# Designing a minibinder for a BON domain protein

The target was a BON domain-containing protein from Asanoa. The site under study combined a proline-rich N-terminal stretch, a helix with exposed hydrophobic side chains, and a neighboring strand.

Target sequence: MIFPYPPPMPGDPWFRRPSGRGPSSHDDLLALAVMDELSADPHLAGGEILVEVQNRVVILDGVVPSAHTRQVAGDAAWRVEGVFDVANRISVESPRRR

Starting binder, 93 residues: QDRPRPRGPRENYRRLRAAVRASGLPLEAQLLALYAFFQTVRRQRRAGIRRSERSRASYEAGGWLAFLRTANNVIDVWLYDAARRIVFFARLQ

The predicted pose of the binder on its target:
Amino acid sequence: MIFPYPPPMPGDPWFRRPSGRGPSSHDDLLALAVMDELSADPHLAGGEILVEVQNRVVILDGVVPSAHTRQVAGDAAWRVEGVFDVANRISVESPRRR
Amino acid sequence: QDRPRPRGPRENYRRLRAAVRASGLPLEAQLLALYAFFQTVRRQRRAGIRRSERSRASYEAGGWLAFLRTANNVIDVWLYDAARRIVFFARLQ
Repeated sequence: MIFPYPPPMPGDPWFRRPSGRGPSSHDDLLALAVMDELSADPHLAGGEILVEVQNRVVILDGVVPSAHTRQVAGDAAWRVEGVFDVANRISVESPRRR
Repeated sequence: QDRPRPRGPRENYRRLRAAVRASGLPLEAQLLALYAFFQTVRRQRRAGIRRSERSRASYEAGGWLAFLRTANNVIDVWLYDAARRIVFFARLQ
């Protein structure tokens, strides 16, 4: 393993005051479970999808190449245990758009 | 042409997930690394920060610490144990 130069040192202030906490809520863990499901689905290879979860509602955002891909992403989120609702805000990119 | 285009967040998440699972670390540490990456990407996109720009973030859970550094279209992920020894590193491009 090659570390980027230089590796962060234990005395650095951010060791004492992290930027944030790790996953601590059901929504945080649910977001990771949704990300796992999305990352594992081969039908989603062509898109950029971001996940947010609030009160067990999954919010999907990003851009995918087709309406079918958008639907697959929503279906994948619904498969995750504990999801209360899915707000599918993914955009479909036109093949000819800049 | 210079370098290949950087991988998207979904592909980099898959790569990080595979790497951290292969490390054999406890599940809490694995989840911390994945969450830290996920949150860092979300925050950068919301703030309009490009991967070519320098940024740092750290996340703590259960004595574990994840540190992420973005520069030159690369996201580096370190994990430290409670004694602050480096126990994992991944470079995501």

The binder met the target through two helices and a four-stranded sheet. All structures and binding effects described here were computed, not measured. Each design added binder mutations to the template, meaning the best design so far, and was compared with it.

## 1. L32E/R43Y

Binder Leu32 and Arg43, both in helix 2, only grazed the target, the first at Gly22 and Pro23, the second at Ser19. The pair was strongly disfavored by the calculation, and no reliable complex emerged. Such light contacts did not explain the loss, though a charge replacing leucine may have disturbed the binder's own packing.

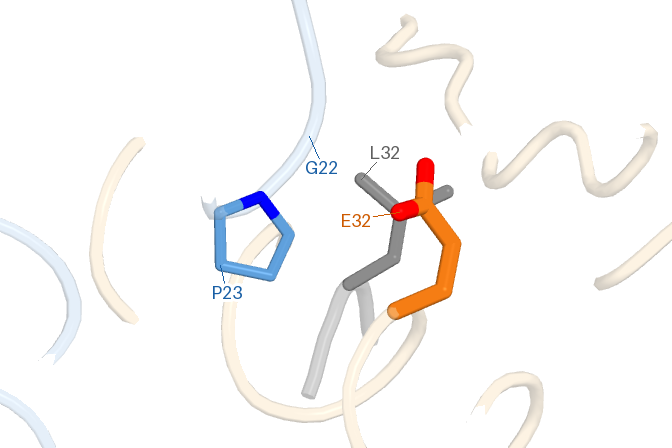
L32E near target Gly22 and Pro23, with the old side chain gray, the new one orange and target residues blue. Here and below, any dashes link polar atoms that lie close in one sampled model; the description keeps to bonds found in a majority of the models.

## 2. Y35I/F89E

Binder Tyr35 lay against target Gly22, Pro23, Asp28 and Leu32 and hydrogen-bonded to Asp28, while Phe89 rested on target Pro4. This design was expected to be a weaker binder. Its placement was uncertain, but removing two aromatic rings plausibly cost packing surface.

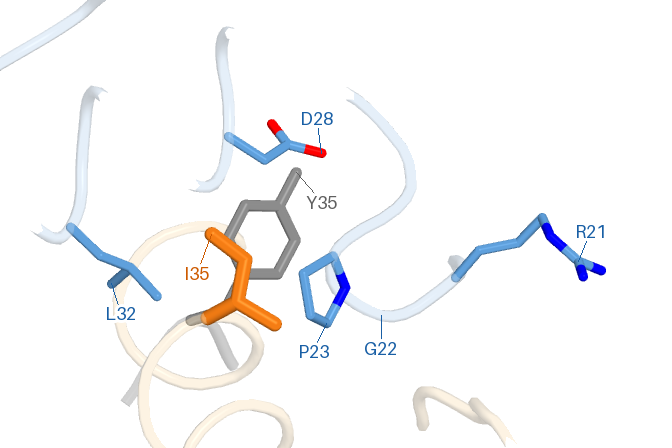
Y35I with target Arg21, Gly22, Pro23, Asp28 and Leu32.

## 3. E60G/F67L

Binder Glu60 touched target Pro18 and paired its backbone with target Gly20 and Gly22. Phe67 contacted target Pro8 and Trp14. The mutations were predicted to diminish binding sharply, leaving no dependable binding mode. Glycine is a poor strand former and may have loosened the pairing.

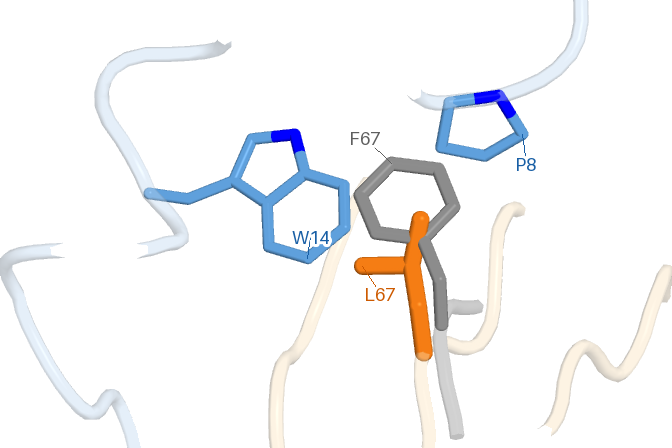
F67L beside target Pro8 and Trp14.

## 4. P9N/R84L

Binder Pro9, in helix 1, brushed target Glu48, and the loop residue Arg84 leaned on target Phe15. The modelled interface deteriorated severely. With no trustworthy pose to inspect, neither mutation could be singled out.

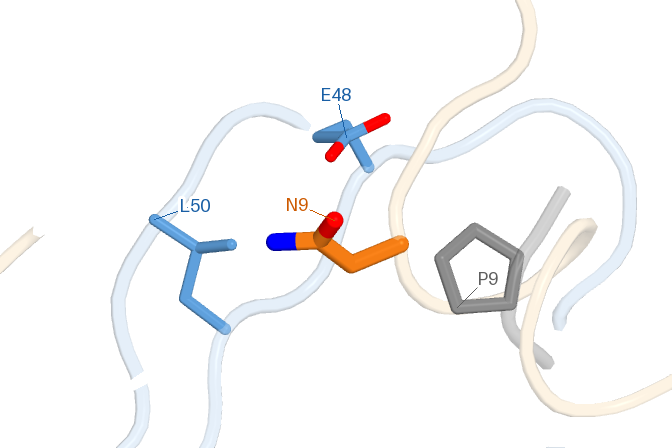
P9N near target Glu48 and Leu50.

## 5. Y13K/L31M

Binder Tyr13 covered Met35 and Asp36 on the target helix and hydrogen-bonded to Asp36, while Leu31 touched target Leu32. These changes were expected to hurt considerably, and the binder could not be placed reliably. Lysine could in principle pair with aspartate, but probably made a poor cover for methionine.

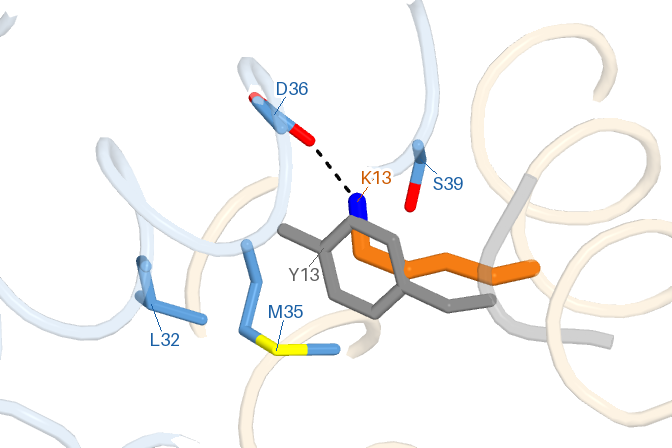
Y13K facing target Leu32, Met35, Asp36 and Ser39.

## 6. R45K/A57S

Binder Arg45 rested on target Leu50, and Ala57 just reached target Ser19. Predicted binding was essentially unchanged, so the template stayed. Lys45 kept the Leu50 contact and added a salt bridge to target Asp61, while Ser57 remained marginal. Exposed salt bridges compete with water and often bring little.

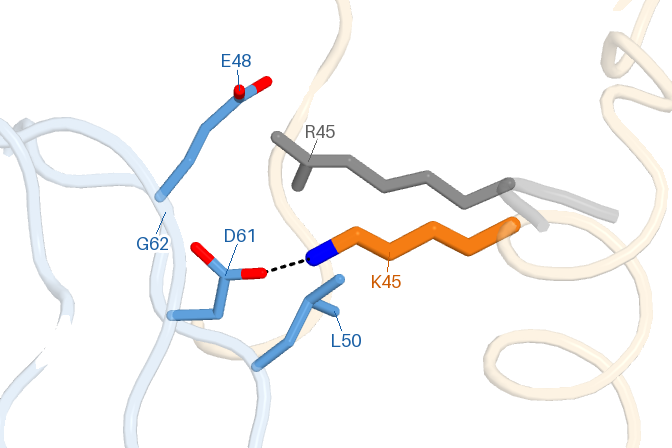
R45K with target Glu48, Leu50, Asp61 and Gly62.

## 7. A61Q/R84Y

Binder Ala61 skimmed target Gly22, and Arg84 lay on target Phe15. The calculation heavily disfavored this design and gave no credible pose. Both designs replacing Arg84 had now fared badly, suggesting a role for it, although glutamine might also have crowded the strand pairing.

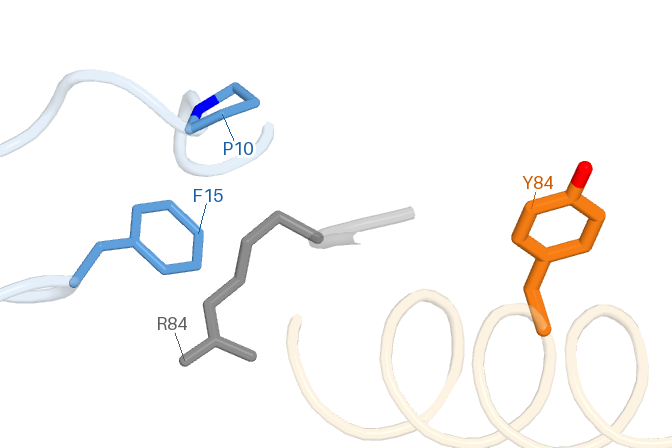
R84Y laid onto the template's pose, with target Pro10 and Phe15.

## 8. L32W/R91H

Binder Leu32 sat at the fringe of target Gly22 and Pro23, and Arg91 had slight contact with target Pro4. A much weaker binder was expected, with no settled placement. Neither charge nor bulk had worked at binder position 32, hinting at a snug hydrophobic environment, though both came with a second mutation.

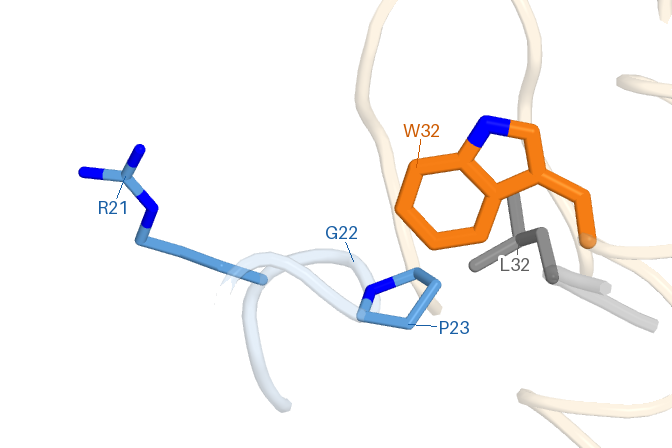
L32W near target Arg21, Gly22 and Pro23.

## 9. Y13W/Q93N

Binder Tyr13 packed against target Met35 and Asp36, hydrogen-bonding to the latter, whereas the terminal Gln93 had no lasting target contact. The pair was predicted to boost binding greatly and became the template.

Trp13 kept the hydrogen bond and extended its packing to target Leu32 and Ser39. Binder Arg14 also gained a hydrogen bond to the target Ser39 backbone, and Phe38 reached target Leu32. Since Asn93 stayed clear of the target, the likelier cause was the indole, which covers more helix while still offering a hydrogen-bond donor.

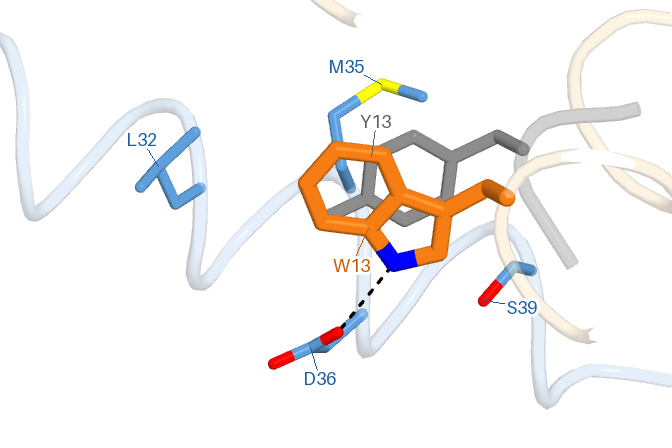
Y13W against target Leu32, Met35, Asp36 and Ser39.

## 10. Y35N/S58G

Binder Tyr35 spanned target Gly22, Pro23, Asp28 and Leu32, and Ser58 hydrogen-bonded with target Ser19 and Gly20. The modelled interface deteriorated markedly. Asn35 reached only Pro23 and Leu32, losing the hydrogen bond to Asp28. Gly58 kept the backbone pairing but lacked serine's side-chain bond to Ser19. Both losses may have contributed.

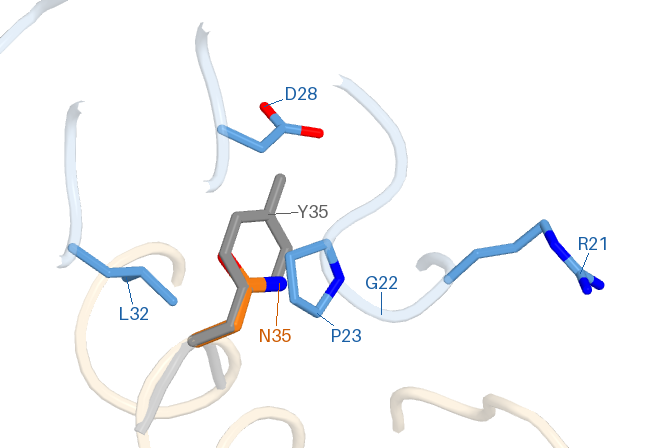
Y35N with target Arg21, Gly22, Pro23, Asp28 and Leu32.

## 11. W13Y/W78F

Binder Trp13 covered the target helix from Leu32 to Ser39, and Trp78 lay along target Tyr5, Pro7 and Pro8. The mutations were expected to hurt substantially. Tyr13 gave up Leu32 and Ser39, and Phe78 touched only target Pro4 and Pro8. Binder Arg42 also lost its salt bridge to target Glu52. Smaller rings apparently covered too little, consistent with design 9.

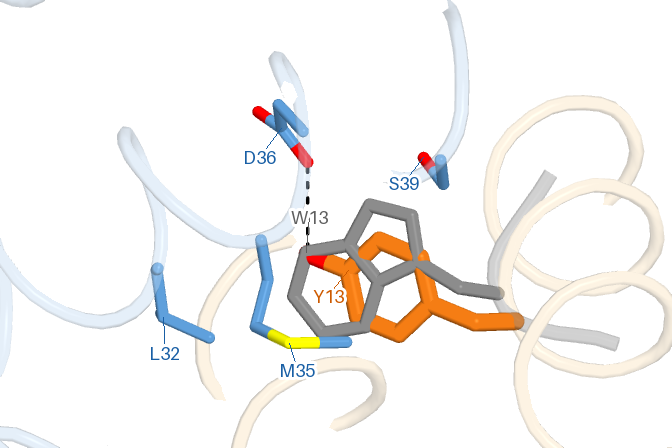
W13Y facing target Leu32, Met35, Asp36 and Ser39.

## 12. P9I/F38Y

Binder Pro9 made glancing contact with target Glu48, while Phe38 nestled among target Ala31, Leu32, Met35 and Val51. The calculation favored this design, and both mutations were carried forward.

Tyr38 preserved the packing and added a hydrogen bond to the Val51 backbone. Ile9 lightly touched target Met35 and Ile49. The new hydroxyl offered a plausible explanation, since it satisfied a backbone group beside a hydrophobic patch, but the mutations were never separated.

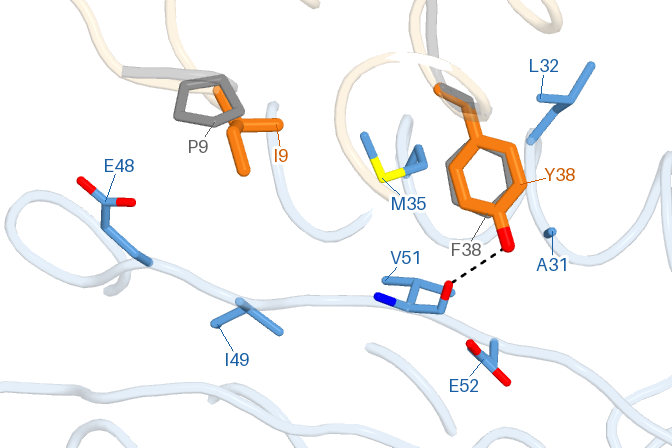
F38Y and P9I with target Ala31, Leu32, Met35, Glu48, Ile49, Val51 and Glu52.

## 13. R17N/F67G

Binder Arg17 formed a salt bridge with target Asp36, and Phe67 packed against target Pro8 and Trp14. The calculation was indifferent, and the template was retained. Asn17 hydrogen-bonded to Asp36, while Gly67 scarcely reached Trp14. New contacts, binder Trp78 with Trp14 and binder Arg56 with target Asp12, may have compensated. This tolerance made E60G the likelier culprit in design 3.

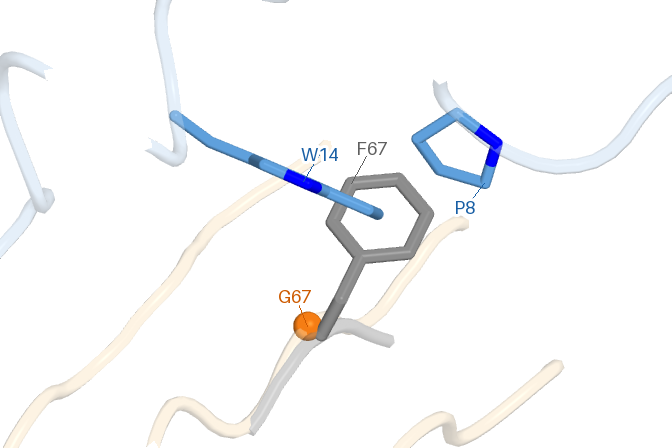
F67G beside target Pro8 and Trp14.

## 14. R43I/Y80W

Binder Arg43 grazed target Ser19. Tyr80 packed against target Pro8 and Phe15 and hydrogen-bonded to the Pro8 backbone. Binding was predicted to diminish greatly. The pose shifted, neither new residue kept steady target contact, and binder Arg56 and Ser58 lost hold of target Trp14. Tryptophan probably fitted poorly where tyrosine had supplied both a ring and a well-placed hydroxyl.

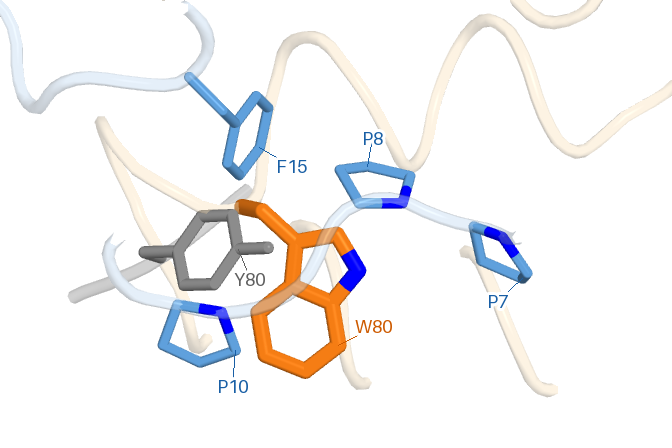
Y80W with target Pro7, Pro8, Pro10 and Phe15.

## 15. Y59F/E60Q

Binder Tyr59 lay on target Gly20 and Arg21, while Glu60 touched target Pro18 and paired with the Gly20 and Gly22 backbone. The modelled interface held level, leaving the template in place. Phe59 and Gln60 reproduced these contacts, suggesting that neither the hydroxyl nor the charge mattered much.

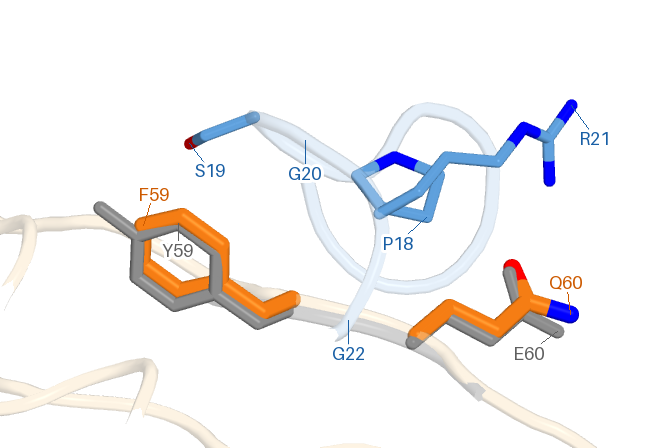
E60Q and Y59F along target Pro18, Ser19, Gly20, Arg21 and Gly22.

## 16. R7G/I86P

Both binder positions lay in loops. Arg7 had no persistent target contact, and Ile86 touched target Pro7. The result was expected to be a stronger binder and became the template.

Pro86 contacted target Phe3 as well as Pro7, while Gly7 stayed free. Binder Arg10 traded hydrogen bonds to the target Ser39 and Asp41 backbone for one to Gly46, and gained packing against target Leu38 and Ile49. Proline may have stiffened its loop, or glycine may have let Arg10 resettle.

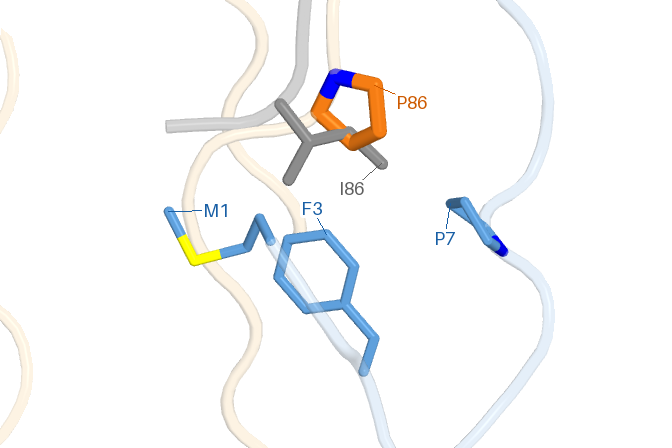
I86P near target Met1, Phe3 and Pro7.

## 17. Y35L/F67Y

Binder Tyr35 packed against target Gly22, Pro23, Asp28 and Leu32, and Phe67 against target Pro8, Trp14 and Phe15. The calculation disfavored the pair. Both replacements kept the same partners, although binder Tyr80 lost its packing on Pro8. The contacts explained little, but every design replacing Tyr35 had fared worse, suggesting that its ring fitted best.

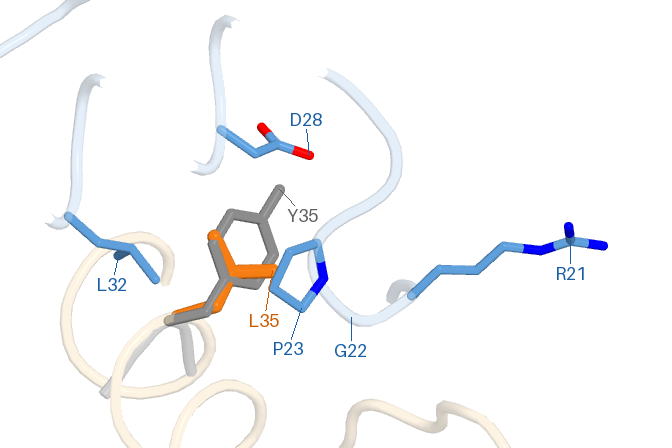
Y35L with target Arg21, Gly22, Pro23, Asp28 and Leu32.

## 18. L31F/P86Y

Binder Leu31 lightly touched target Pro23 and Leu32, and Pro86 sat against target Phe3 and Pro7. The changes were expected to hurt badly, and no reliable complex was obtained. Either large ring might have crowded its surroundings.

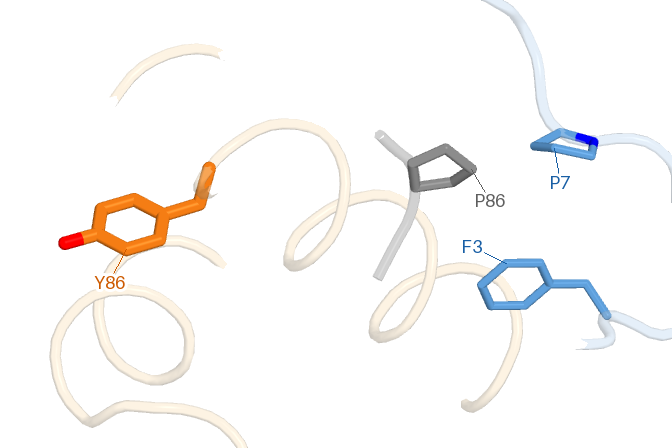
P86Y laid onto the template's pose, with target Phe3 and Pro7.

## What the target wants

Design 16 was the best overall, carrying R7G/P9I/Y13W/F38Y/I86P/Q93N. It had a confidently modelled interface and was predicted to bind far better than the starting binder.

Final sequence: QDRPRPGGIRENWRRLRAAVRASGLPLEAQLLALYAFYQTVRRQRRAGIRRSERSRASYEAGGWLAFLRTANNVIDVWLYDAARRPVFFARLN

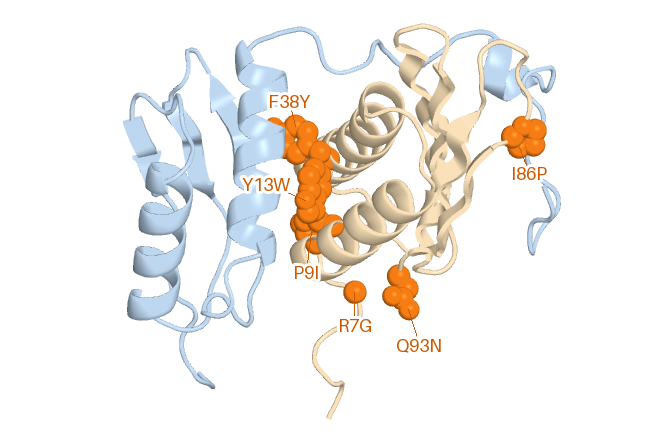
The final complex, with the target pale blue, the binder pale orange and side chains that differ from the start as orange spheres.

Against the target helix and adjoining strand, the predictions favored aromatics: tryptophan at binder position 13, tyrosine at 35, and a tyrosine at 38 that could bond to the target Val51 backbone. Around them, binder Arg10 and Arg14 bonded to target backbone, and Arg42 and Arg46 paired with target Glu52.

Along the target's proline-rich stretch, the favored binder offered Trp78, Tyr80, Pro86 and Phe89, with Ser58 and Glu60 pairing to the backbone of target Ser19, Gly20 and Gly22. Binder positions 17, 45, 57, 59, 60 and 67 tolerated some substitutions.

The predictions argued against shrinking the aromatics at binder positions 13, 35 and 78, putting glycine at 58 or 60, adding bulk at 31, 32, 80 or 86, and replacing Arg84. Because the mutations always came in pairs, each single-position preference remained an inference.